Interviewer: The target is a cytosolic protein from Sporosarcina, or possibly one domain of it: MNEFYDVLQLLKKFGVIIYTGNKRQDSIVMESEVKELYDHQFIDKQTYLQALLVLRREINKNDVR

The binder is an antibody Fv, which starts as: VH: QVQLVQSGAEVKKPGSSVKVSCKASGYTFTNYEMNWVRQAPGQGLEYLGIIYPIAGDTNYNEKFKGRVTITADKSTSTAYMELSSLRSEDTAVYYCARTWDLGTLVDLAFDVWGQGTMVTVSS VL: DVVMTQSPLSLPVTLGQPASISCRSSQSLLNSNGNNQLYWFQQRPGQSPRRLIYQASKRSSGVPDRFSGSGSGTDFTLKISRVEAEDVGVYYCMQSYMSTTTFGQGTKLEIK

The predicted pose of the binder on its target:
């Protein structure tokens, strides 16, 4: 789990499709969806933390400026 | 020196709330998760919940959901646990404990513990 | 819910003799990276808990090598090769595999 695409594939595996047309906004929504999977014990803590780090990297990418 | 220093003992009446603080030092507070655990007198350890301070994300033991709130203040490197609607069975020592945040490398749960805060709930 | 079951709950031991504590989980603790999310803690009388073992078998820094952990999946063991007076206390196993964290009931180790 290293890239934005990997998190998309994880969510797709659970029937969650996210596309708002904005990658930062998609990442924010994806974070919420990954948390739901984790809270309901569909993914382990390692997977959750890896996804969270990837999504925050994407969210923060546009905050450099 | 990594340290977690908790607020002092408290005596509370049933139905009130308590808020325990846990101040971290000697490490980057936002790089670690903070957990809360309690221990009633003569009893075992019971998990309450966790916060990831950089995002404020939390997860609670279902037994306490609705009564427990865990928060963090990044500017003071302090985590808080608030328990509401207190009952006599909430009398316990409350501990904070950190978890290693670099989970891709090493999954180090609860490597450092606070000294504990005694909360006594009595009429 | 993952139930953690320790055995025995009370363990009187003669100084210098070995001690063994069992911990069983209601489900496998092997995570997506192949690591067992099983931890052992020692709580000496009047003190905060101290982590002894992480990932089932790895000793925390400063923990004497007379302590060892073993097991995988659902069955785990903590061993003390020769019990010393300072080993008196309660020992807990803990799992943190999914979004929940649970402790075993504890094993009270006493010198007889």
């Amino acid at each position: 789990m290293n890239e934005f695409y990997d998190v998309l594939q994880l969510l797709k595996k659970f029937g969650v499709i996210i596309y708002t047309g904005n990658k930062r906004q998609d990442s924010i929504v994806m974070e919420s969806e990954v948390k739901e999977l984790y809270d309901h014990q569909f993914i382990d803590k390692q997977t959750y933390l890896q996804a969270l780090l990837v999504l925050r990297r994407e969210i923060n990418k546009n905050d450099v400026r | 020196q990594v340290q977690l220093v908790q607020s002092g003992a408290e005596v509370k009446k049933p139905g009130s709330s308590v808020k325990v603080s846990c101040k971290a030092s000697g490490y980057t507070f936002t790089n670690y998760e903070m957990n809360w655990v309690r221990q009633a007198p003569g009893q075992g350890l019971e998990y309450l919940g966790i916060i990831y301070p950089i995002a404020g994300d939390t997860n609670y033991n279902e037994k306490f959901k609705g009564r427990v709130t865990i928060t963090a203040d990044k500017s003071t490197s302090t985590a808080y646990m608030e328990l509401s609607s207190l009952r006599s069975e909430d009398t316990a020592v409350y501990y904070c404990a950190r978890t290693w945040d670099l989970g891709t490398l090493v999954d180090l749960a609860f490597d450092v513990w606070g000294q504990g805060t005694m909360v006594t709930v009595s009429s | 819910d993952v139930v953690m079951t320790q055995s025995p709950l009370s363990l009187p031991v003669t100084l210098g003799q070995p001690a063994s504590i069992s911990c069983r989980s209601s489900q496998s603790l092997l995570n997506s990276n192949g690591n067992n999310q099983l931890y052992w803690f020692q709580q000496r009388p009047g003190q905060s808990p101290r982590r002894l073992i992480y990932q089932a078998s790895k000793r925390s820094s400063g923990v004497p090598d007379r302590f060892s952990g073993s097991g995988s999946g659902t069955d785990f063991t903590l061993k003390i090769s020769r019990v010393e007076a300072e080993d008196v206390g309660v020992y807990y196993c803990m799992q943190s595999y999914m979004s929940t964290t649970t402790f075993g009931q504890g094993t009270k180790l006493e010198i007889k």

Where does it sit?

Designer: On a mostly helical surface that includes a loop from Gln41 to Asp44. Every structure and change in binding here is computed, not measured. Binder residues carry HC or LC for heavy or light chain, numbered sequentially along each; the others are the target's.

Interviewer: HC Tyr52, in CDR-H2, rests against Arg56. Would mutating HC tyrosine 52 to aspartate help or hurt the interaction?

Designer: Neither, really, in the prediction. The aspartate forms a salt bridge with Arg56, which perhaps just repays the lost packing. The start remains the working design.

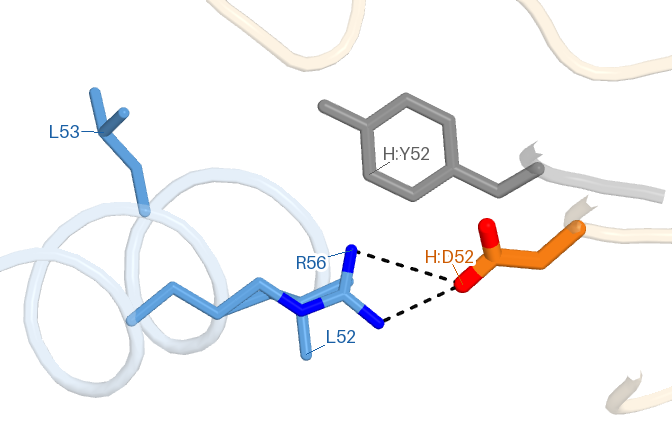
HC tyrosine 52 to aspartate beside Leu52, Leu53 and Arg56, with the old side chain gray, the new one orange and target residues blue. Each close-up shows one of several predicted models, with close polar atoms joined by dashes; the text goes by what most predictions agree on, which may be fewer bonds.

Interviewer: LC Tyr97, in CDR-L3, lies against Asp44 and shares a backbone hydrogen bond with Lys45. Does LC tyrosine 97 to leucine improve binding, or is it a liability?

Designer: It improves predicted binding greatly, and joins the working design. The backbone bond stays and the Asp44 packing goes. The ring may fit poorly there, but the contacts don't explain so large a gain.

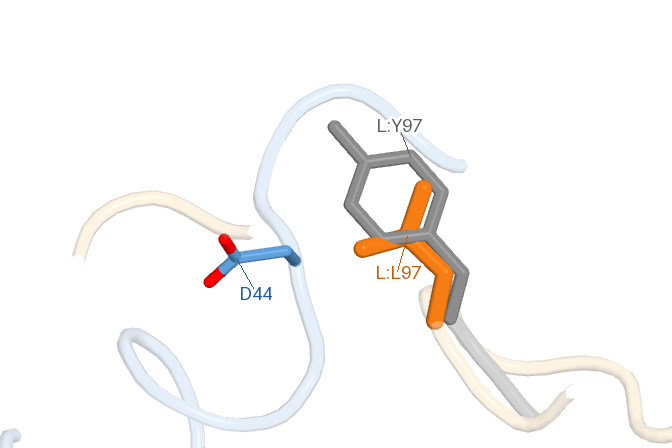
LC tyrosine 97 to leucine, beside Asp44.

Interviewer: Nearby, LC Ser99 touches Tyr38 and hydrogen-bonds to its backbone. Is binding better after LC serine 99 to tyrosine, or not?

Designer: It's predicted to be worse, so serine stays. The tyrosine meets Tyr38 and Asp39 without that bond. HC Asn59 switches from Asp39 to Lys35, and HC Ala55 reaches Leu52, suggesting that the large ring shifts the surrounding fit.

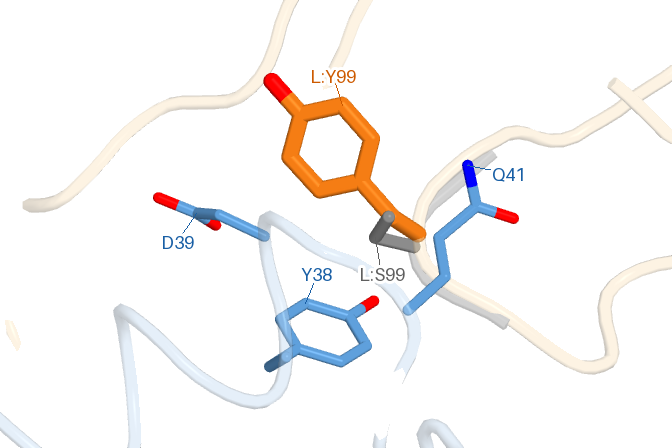
LC serine 99 to tyrosine, with Tyr38, Asp39 and Gln41.

Interviewer: LC Thr100 only grazes Gln41. Would LC threonine 100 to proline help or hurt?

Designer: Hurt badly, the prediction says, so it's dropped. No reliable binding arrangement emerges, leaving no contacts to interpret. Proline restricts the backbone and lacks an amide hydrogen, so it might distort CDR-L3.

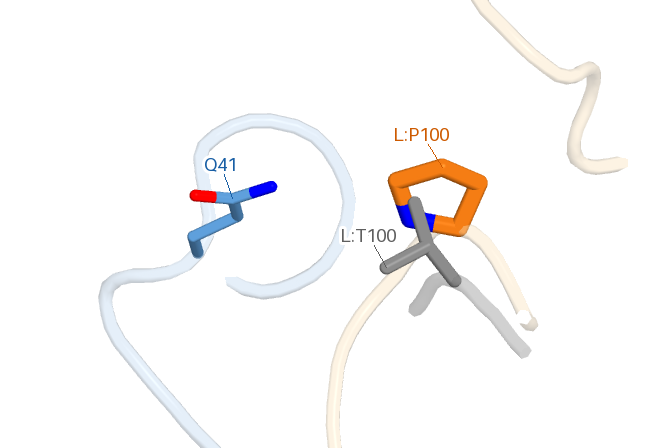
LC threonine 100 to proline, near Gln41.

Interviewer: This step pairs HC aspartate 57 to phenylalanine with LC serine 96 to threonine. The aspartate, in CDR-H2, has packing and a salt bridge with Lys35, plus a hydrogen bond to Tyr48; the serine brushes Lys45. Improvement or liability?

Designer: Neither; the pair is modelled as neutral and isn't kept. The ring lies against Glu31 and Lys35, HC Ile54 gains contact with Arg56, and the threonine hardly reaches Lys45. New packing may offset the lost polar bonds.

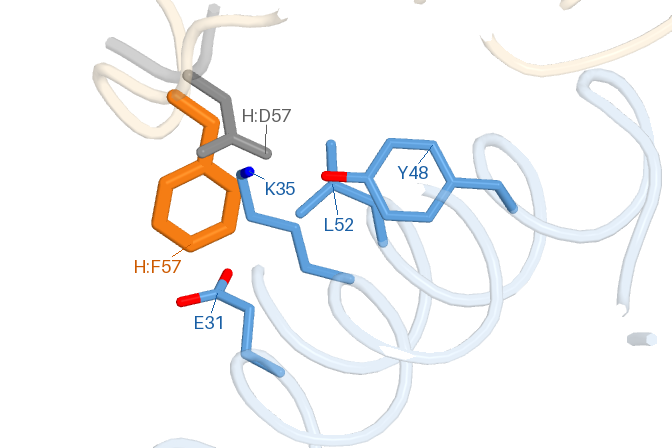
HC aspartate 57 to phenylalanine, with Glu31, Lys35, Tyr48 and Leu52.

Interviewer: LC Ser32, in CDR-L1, hydrogen-bonds to Asp44 and Thr47, and its backbone also bonds to Asp44. Is binding better after LC serine 32 to asparagine?

Designer: Not better; predicted binding is unchanged, and serine stays. Only the backbone bond survives, while LC Asn31 settles against Asp44, possibly compensating.

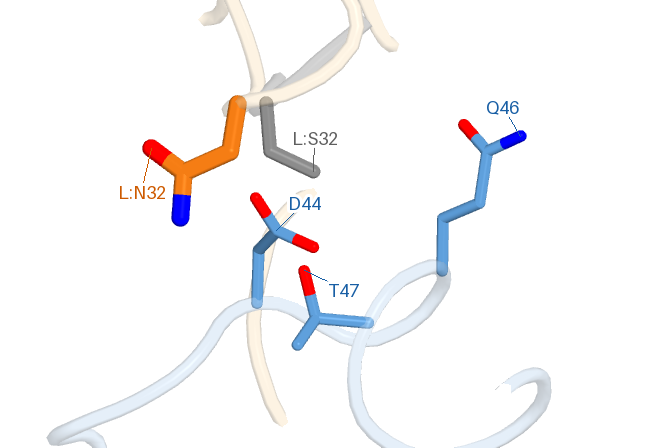
LC serine 32 to asparagine, with Asp44, Gln46 and Thr47.

Interviewer: HC Gly103, in CDR-H3, has no consistent target contact in the working design. Would HC glycine 103 to methionine help or hurt?

Designer: Neither, as computed. Methionine finds no lasting partner either, which probably explains it. Glycine remains.

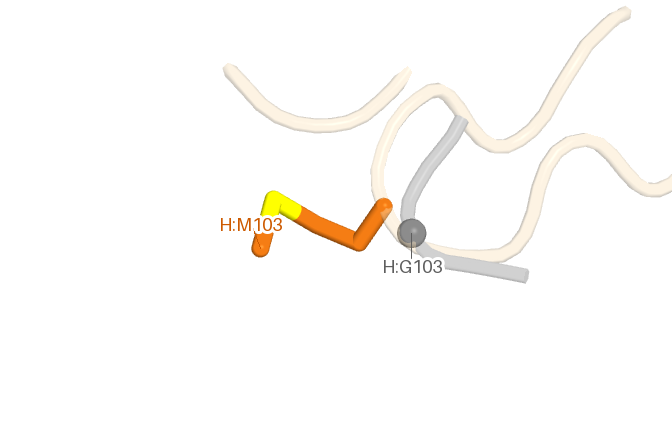
HC glycine 103 to methionine, with no target residue near enough to show.

Interviewer: HC Thr99, in the same loop, just brushes Lys45. Does HC threonine 99 to aspartate improve binding, or is it a liability?

Designer: It improves predicted binding and is carried forward. The aspartate makes a salt bridge with Lys45, and turning a marginal contact into a charge pair is the likely benefit. Elsewhere, LC Asn31 meets Asp44 and LC Asn35 bonds to Gln46, while hydrogen bonds from HC Asp57 to Tyr48 and HC Thr58 to Lys35 disappear.

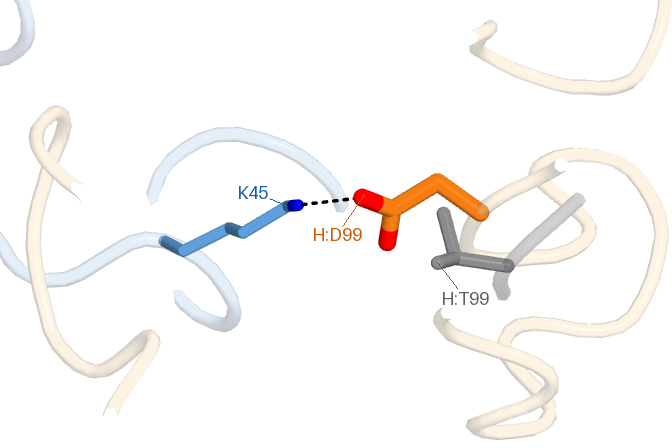
HC threonine 99 to aspartate, beside Lys45.

Interviewer: Now HC tyrosine 52 to aspartate comes with LC serine 96 to aspartate. The tyrosine currently has no stable contact, and the serine grazes Lys45. Is binding better, or not?

Designer: Better, yes, by prediction, and both enter the working design. HC Asp52 forms a salt bridge with Arg56, and LC Asp96 presses against Lys45 and forms another. The HC Thr58 bond returns and the LC Met98 backbone bonds to Tyr38, though the LC Asn31 and LC Asn35 contacts go. Charge pairing probably helps. The HC mutation was neutral alone, but in an earlier design, so neither mutation can take sole credit.

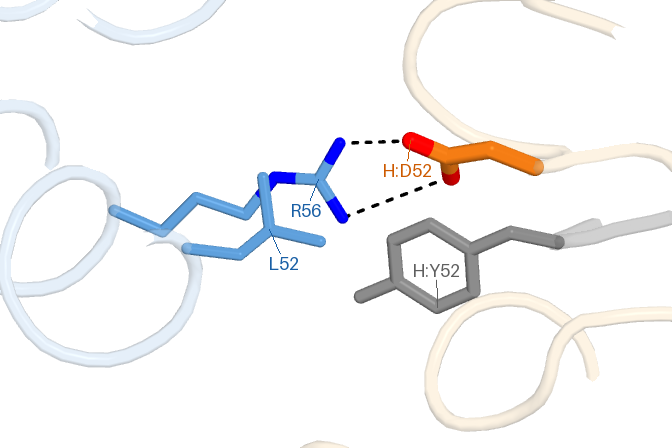
HC tyrosine 52 to aspartate, with Leu52 and Arg56.

Interviewer: HC Leu105, in CDR-H3, nestles against Leu49, Gln50 and Leu53. Would HC leucine 105 to valine help or hurt?

Designer: Neither, really, in the model, so leucine stays. Valine reaches the same residues, although HC Leu102 loses Leu49. This largely hydrophobic patch seems to accept either side chain.

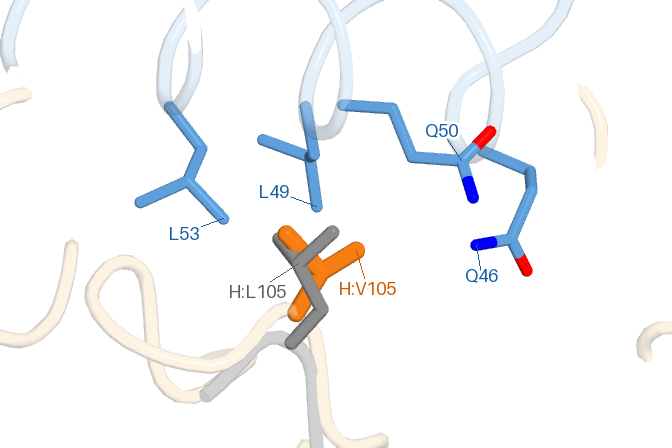
HC leucine 105 to valine, with Gln46, Leu49, Gln50 and Leu53.

Interviewer: LC Ser32 still bonds to Asp44 and Thr47. Is LC serine 32 to glycine an improvement or a liability?

Designer: Neither; it's predicted to be neutral and isn't adopted. The backbone bond to Asp44 holds, the LC Asn31 and LC Asn35 contacts return, and the HC Thr58 bond goes. As with asparagine, the serine hydroxyl looks dispensable.

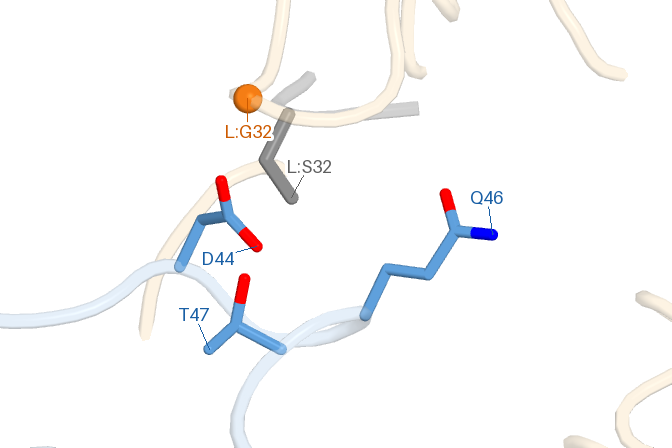
LC serine 32 to glycine, with Asp44, Gln46 and Thr47.

Interviewer: HC Asn59, in CDR-H2, hydrogen-bonds to Asp39. Is binding better after HC asparagine 59 to aspartate?

Designer: Not better; it's computed to be about the same, so asparagine remains. The aspartate gains a salt bridge with Lys35 but sits near the negative Asp39. Attraction and repulsion may cancel.

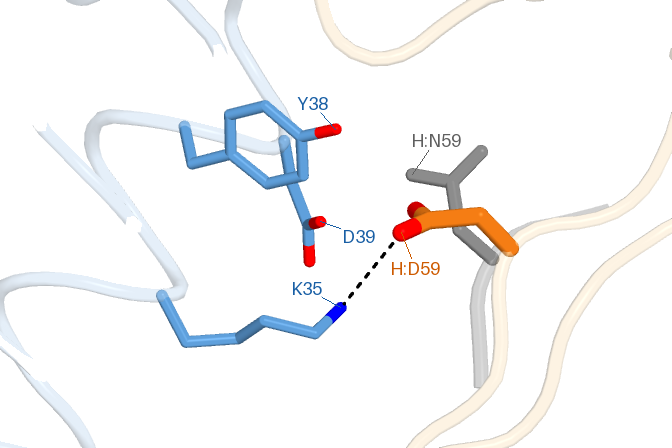
HC asparagine 59 to aspartate, with Lys35, Tyr38 and Asp39.

Interviewer: Take HC tryptophan 100 to methionine with LC serine 99 to tryptophan. HC Trp100, in CDR-H3, covers Lys45, Gln46 and Leu49; the serine touches Tyr38 and bonds to its backbone. Would this step help or hurt?

Designer: Hurt, according to the prediction, and neither is kept. The methionine retains only Leu49. LC Trp99 spreads over Tyr38, Asp39 and Gln41, bonding to the Asp39 backbone instead. LC Met98 loses its Tyr38 bond, and LC Asn31 meets Gln46. Lost coverage, added bulk or both could be responsible.

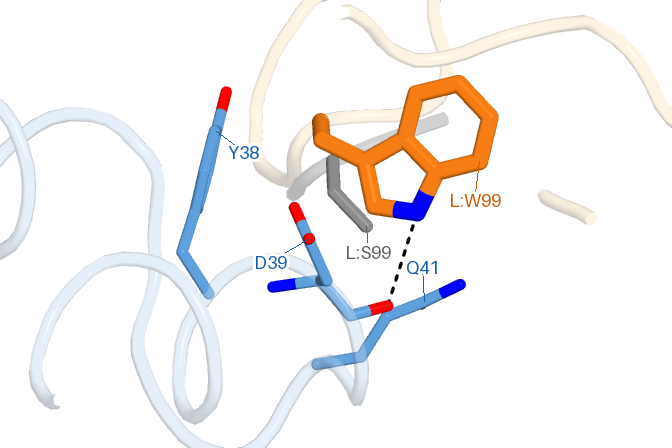
LC serine 99 to tryptophan, with Tyr38, Asp39 and Gln41.

Interviewer: At that same Tyr38 contact, does LC serine 99 to aspartate improve binding, or is it a liability?

Designer: Neither; expected binding holds level, and serine stays. Aspartate touches Tyr38 and trades the backbone bond for one to Gln41, while the LC Asn31 and LC Asn35 contacts reappear. Repulsion from nearby Asp39 may offset those gains.

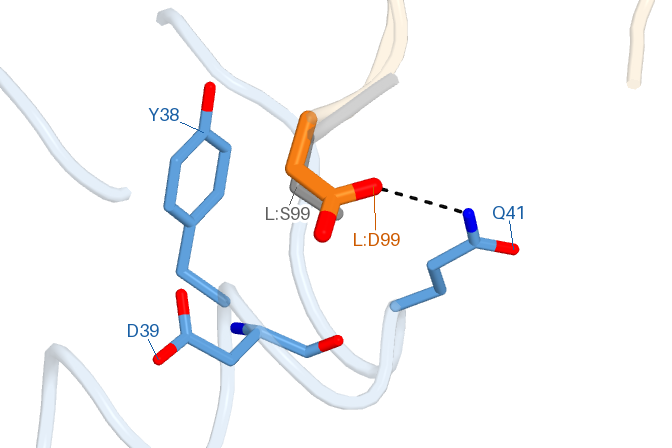
LC serine 99 to aspartate, with Tyr38, Asp39 and Gln41.

Interviewer: HC Ile54, in CDR-H2, leans on Arg56. Is binding better after HC isoleucine 54 to valine, or not?

Designer: It's unchanged in the prediction, so isoleucine remains. Valine also reaches Arg56, suggesting that the extra carbon adds little.

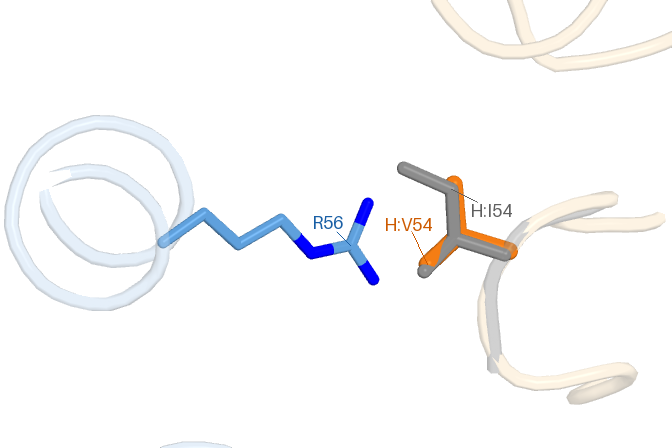
HC isoleucine 54 to valine, beside Arg56.

Interviewer: What about HC isoleucine 54 to leucine with LC asparagine 33 to aspartate, in CDR-L1? The old residues touch Arg56 and Gln46, respectively. Help or hurt?

Designer: Neither, as modelled, and the working design stands. Each replacement keeps its contact, plausibly because it is about the same size as the original.

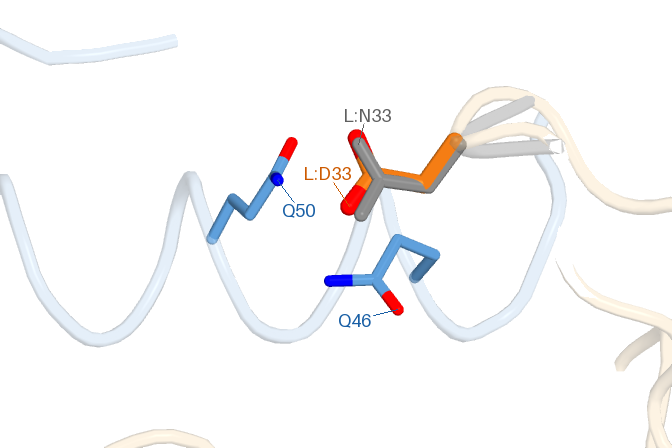
LC asparagine 33 to aspartate, with Gln46 and Gln50.

Interviewer: HC Asp57 now simply rests against Lys35. Is HC aspartate 57 to tyrosine an improvement or a liability?

Designer: Neither; the computed effect is neutral, so aspartate stays. Tyrosine lies against Glu31 and Lys35 and hydrogen-bonds to Glu31. The contacts don't explain why those additions bring no gain.

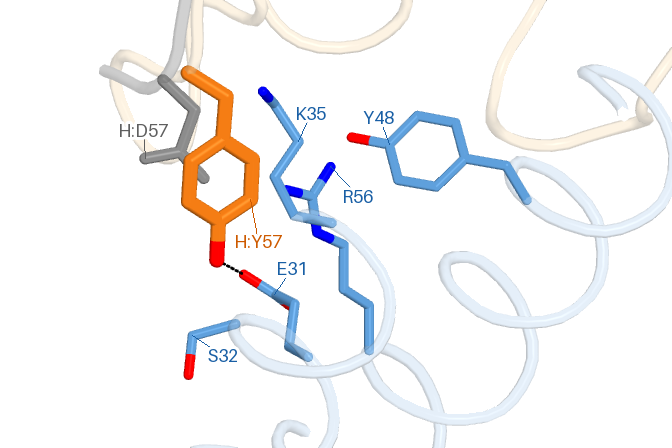
HC aspartate 57 to tyrosine, with target residues including Glu31, Lys35 and Tyr48.

Interviewer: Back at LC Ser99, with its packing and hydrogen bond at Tyr38, is binding better after LC serine 99 to histidine?

Designer: Not better; it's predicted to be much the same, and isn't kept. Histidine contacts Tyr38, Asp39 and Gln41 and bonds to the Asp39 backbone. LC Asn31 meets Asp44, LC Asn33 bonds to Gln50, and LC Asn35 to Gln46. Histidine and aspartate both give up serine's bond without penalty, so size may better explain the tyrosine result here.

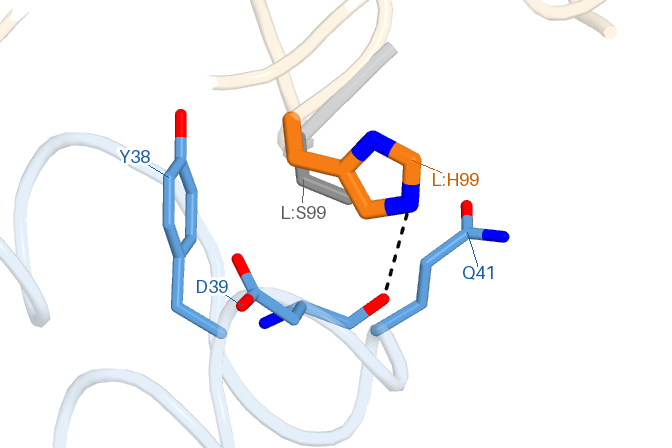
LC serine 99 to histidine, with Tyr38, Asp39 and Gln41.

Interviewer: Which design comes out best overall?

Designer: The one combining LC tyrosine 97 to leucine, HC threonine 99 to aspartate, HC tyrosine 52 to aspartate and LC serine 96 to aspartate. Its interface is modelled with confidence, and it is predicted to bind far better than the start.

Its sequence is: VH: QVQLVQSGAEVKKPGSSVKVSCKASGYTFTNYEMNWVRQAPGQGLEYLGIIDPIAGDTNYNEKFKGRVTITADKSTSTAYMELSSLRSEDTAVYYCARDWDLGTLVDLAFDVWGQGTMVTVSS VL: DVVMTQSPLSLPVTLGQPASISCRSSQSLLNSNGNNQLYWFQQRPGQSPRRLIYQASKRSSGVPDRFSGSGSGTDFTLKISRVEAEDVGVYYCMQDLMSTTTFGQGTKLEIK

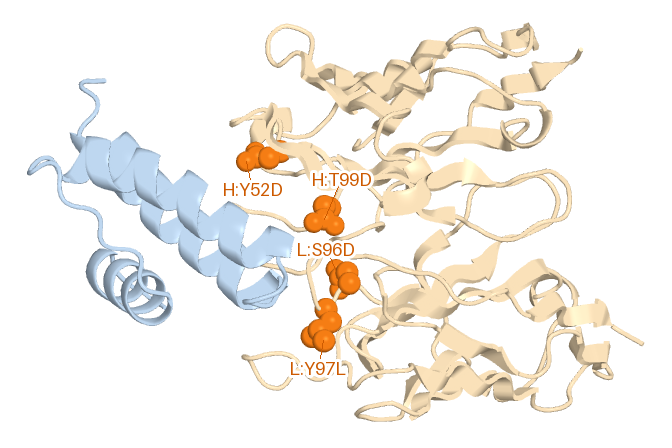
The whole final complex, with the target pale blue, the binder pale orange and side chains that differ from the start as orange spheres.

Interviewer: So what does this target want from a binder?

Designer: The predictions favor acidic side chains facing its positive charges: HC Asp99 and LC Asp96 at Lys45, and HC Asp52 at Arg56, with the clearest evidence for HC Asp99. They strongly favor leucine over tyrosine at LC position 97, whose backbone bonds to Lys45. Hydrophobic HC Trp100, HC Leu102 and HC Leu105 cover the patch around Leu49, while LC Met98 and LC Ser99 hold Tyr38, and the backbone of LC Ser32 holds Asp44.

They argue against proline at LC position 100 and tyrosine at LC position 99, and against tryptophan there combined with methionine in place of HC Trp100. Acids placed near Asp39 and aromatic rings at HC position 57 bring no predicted gain, even when they make new contacts.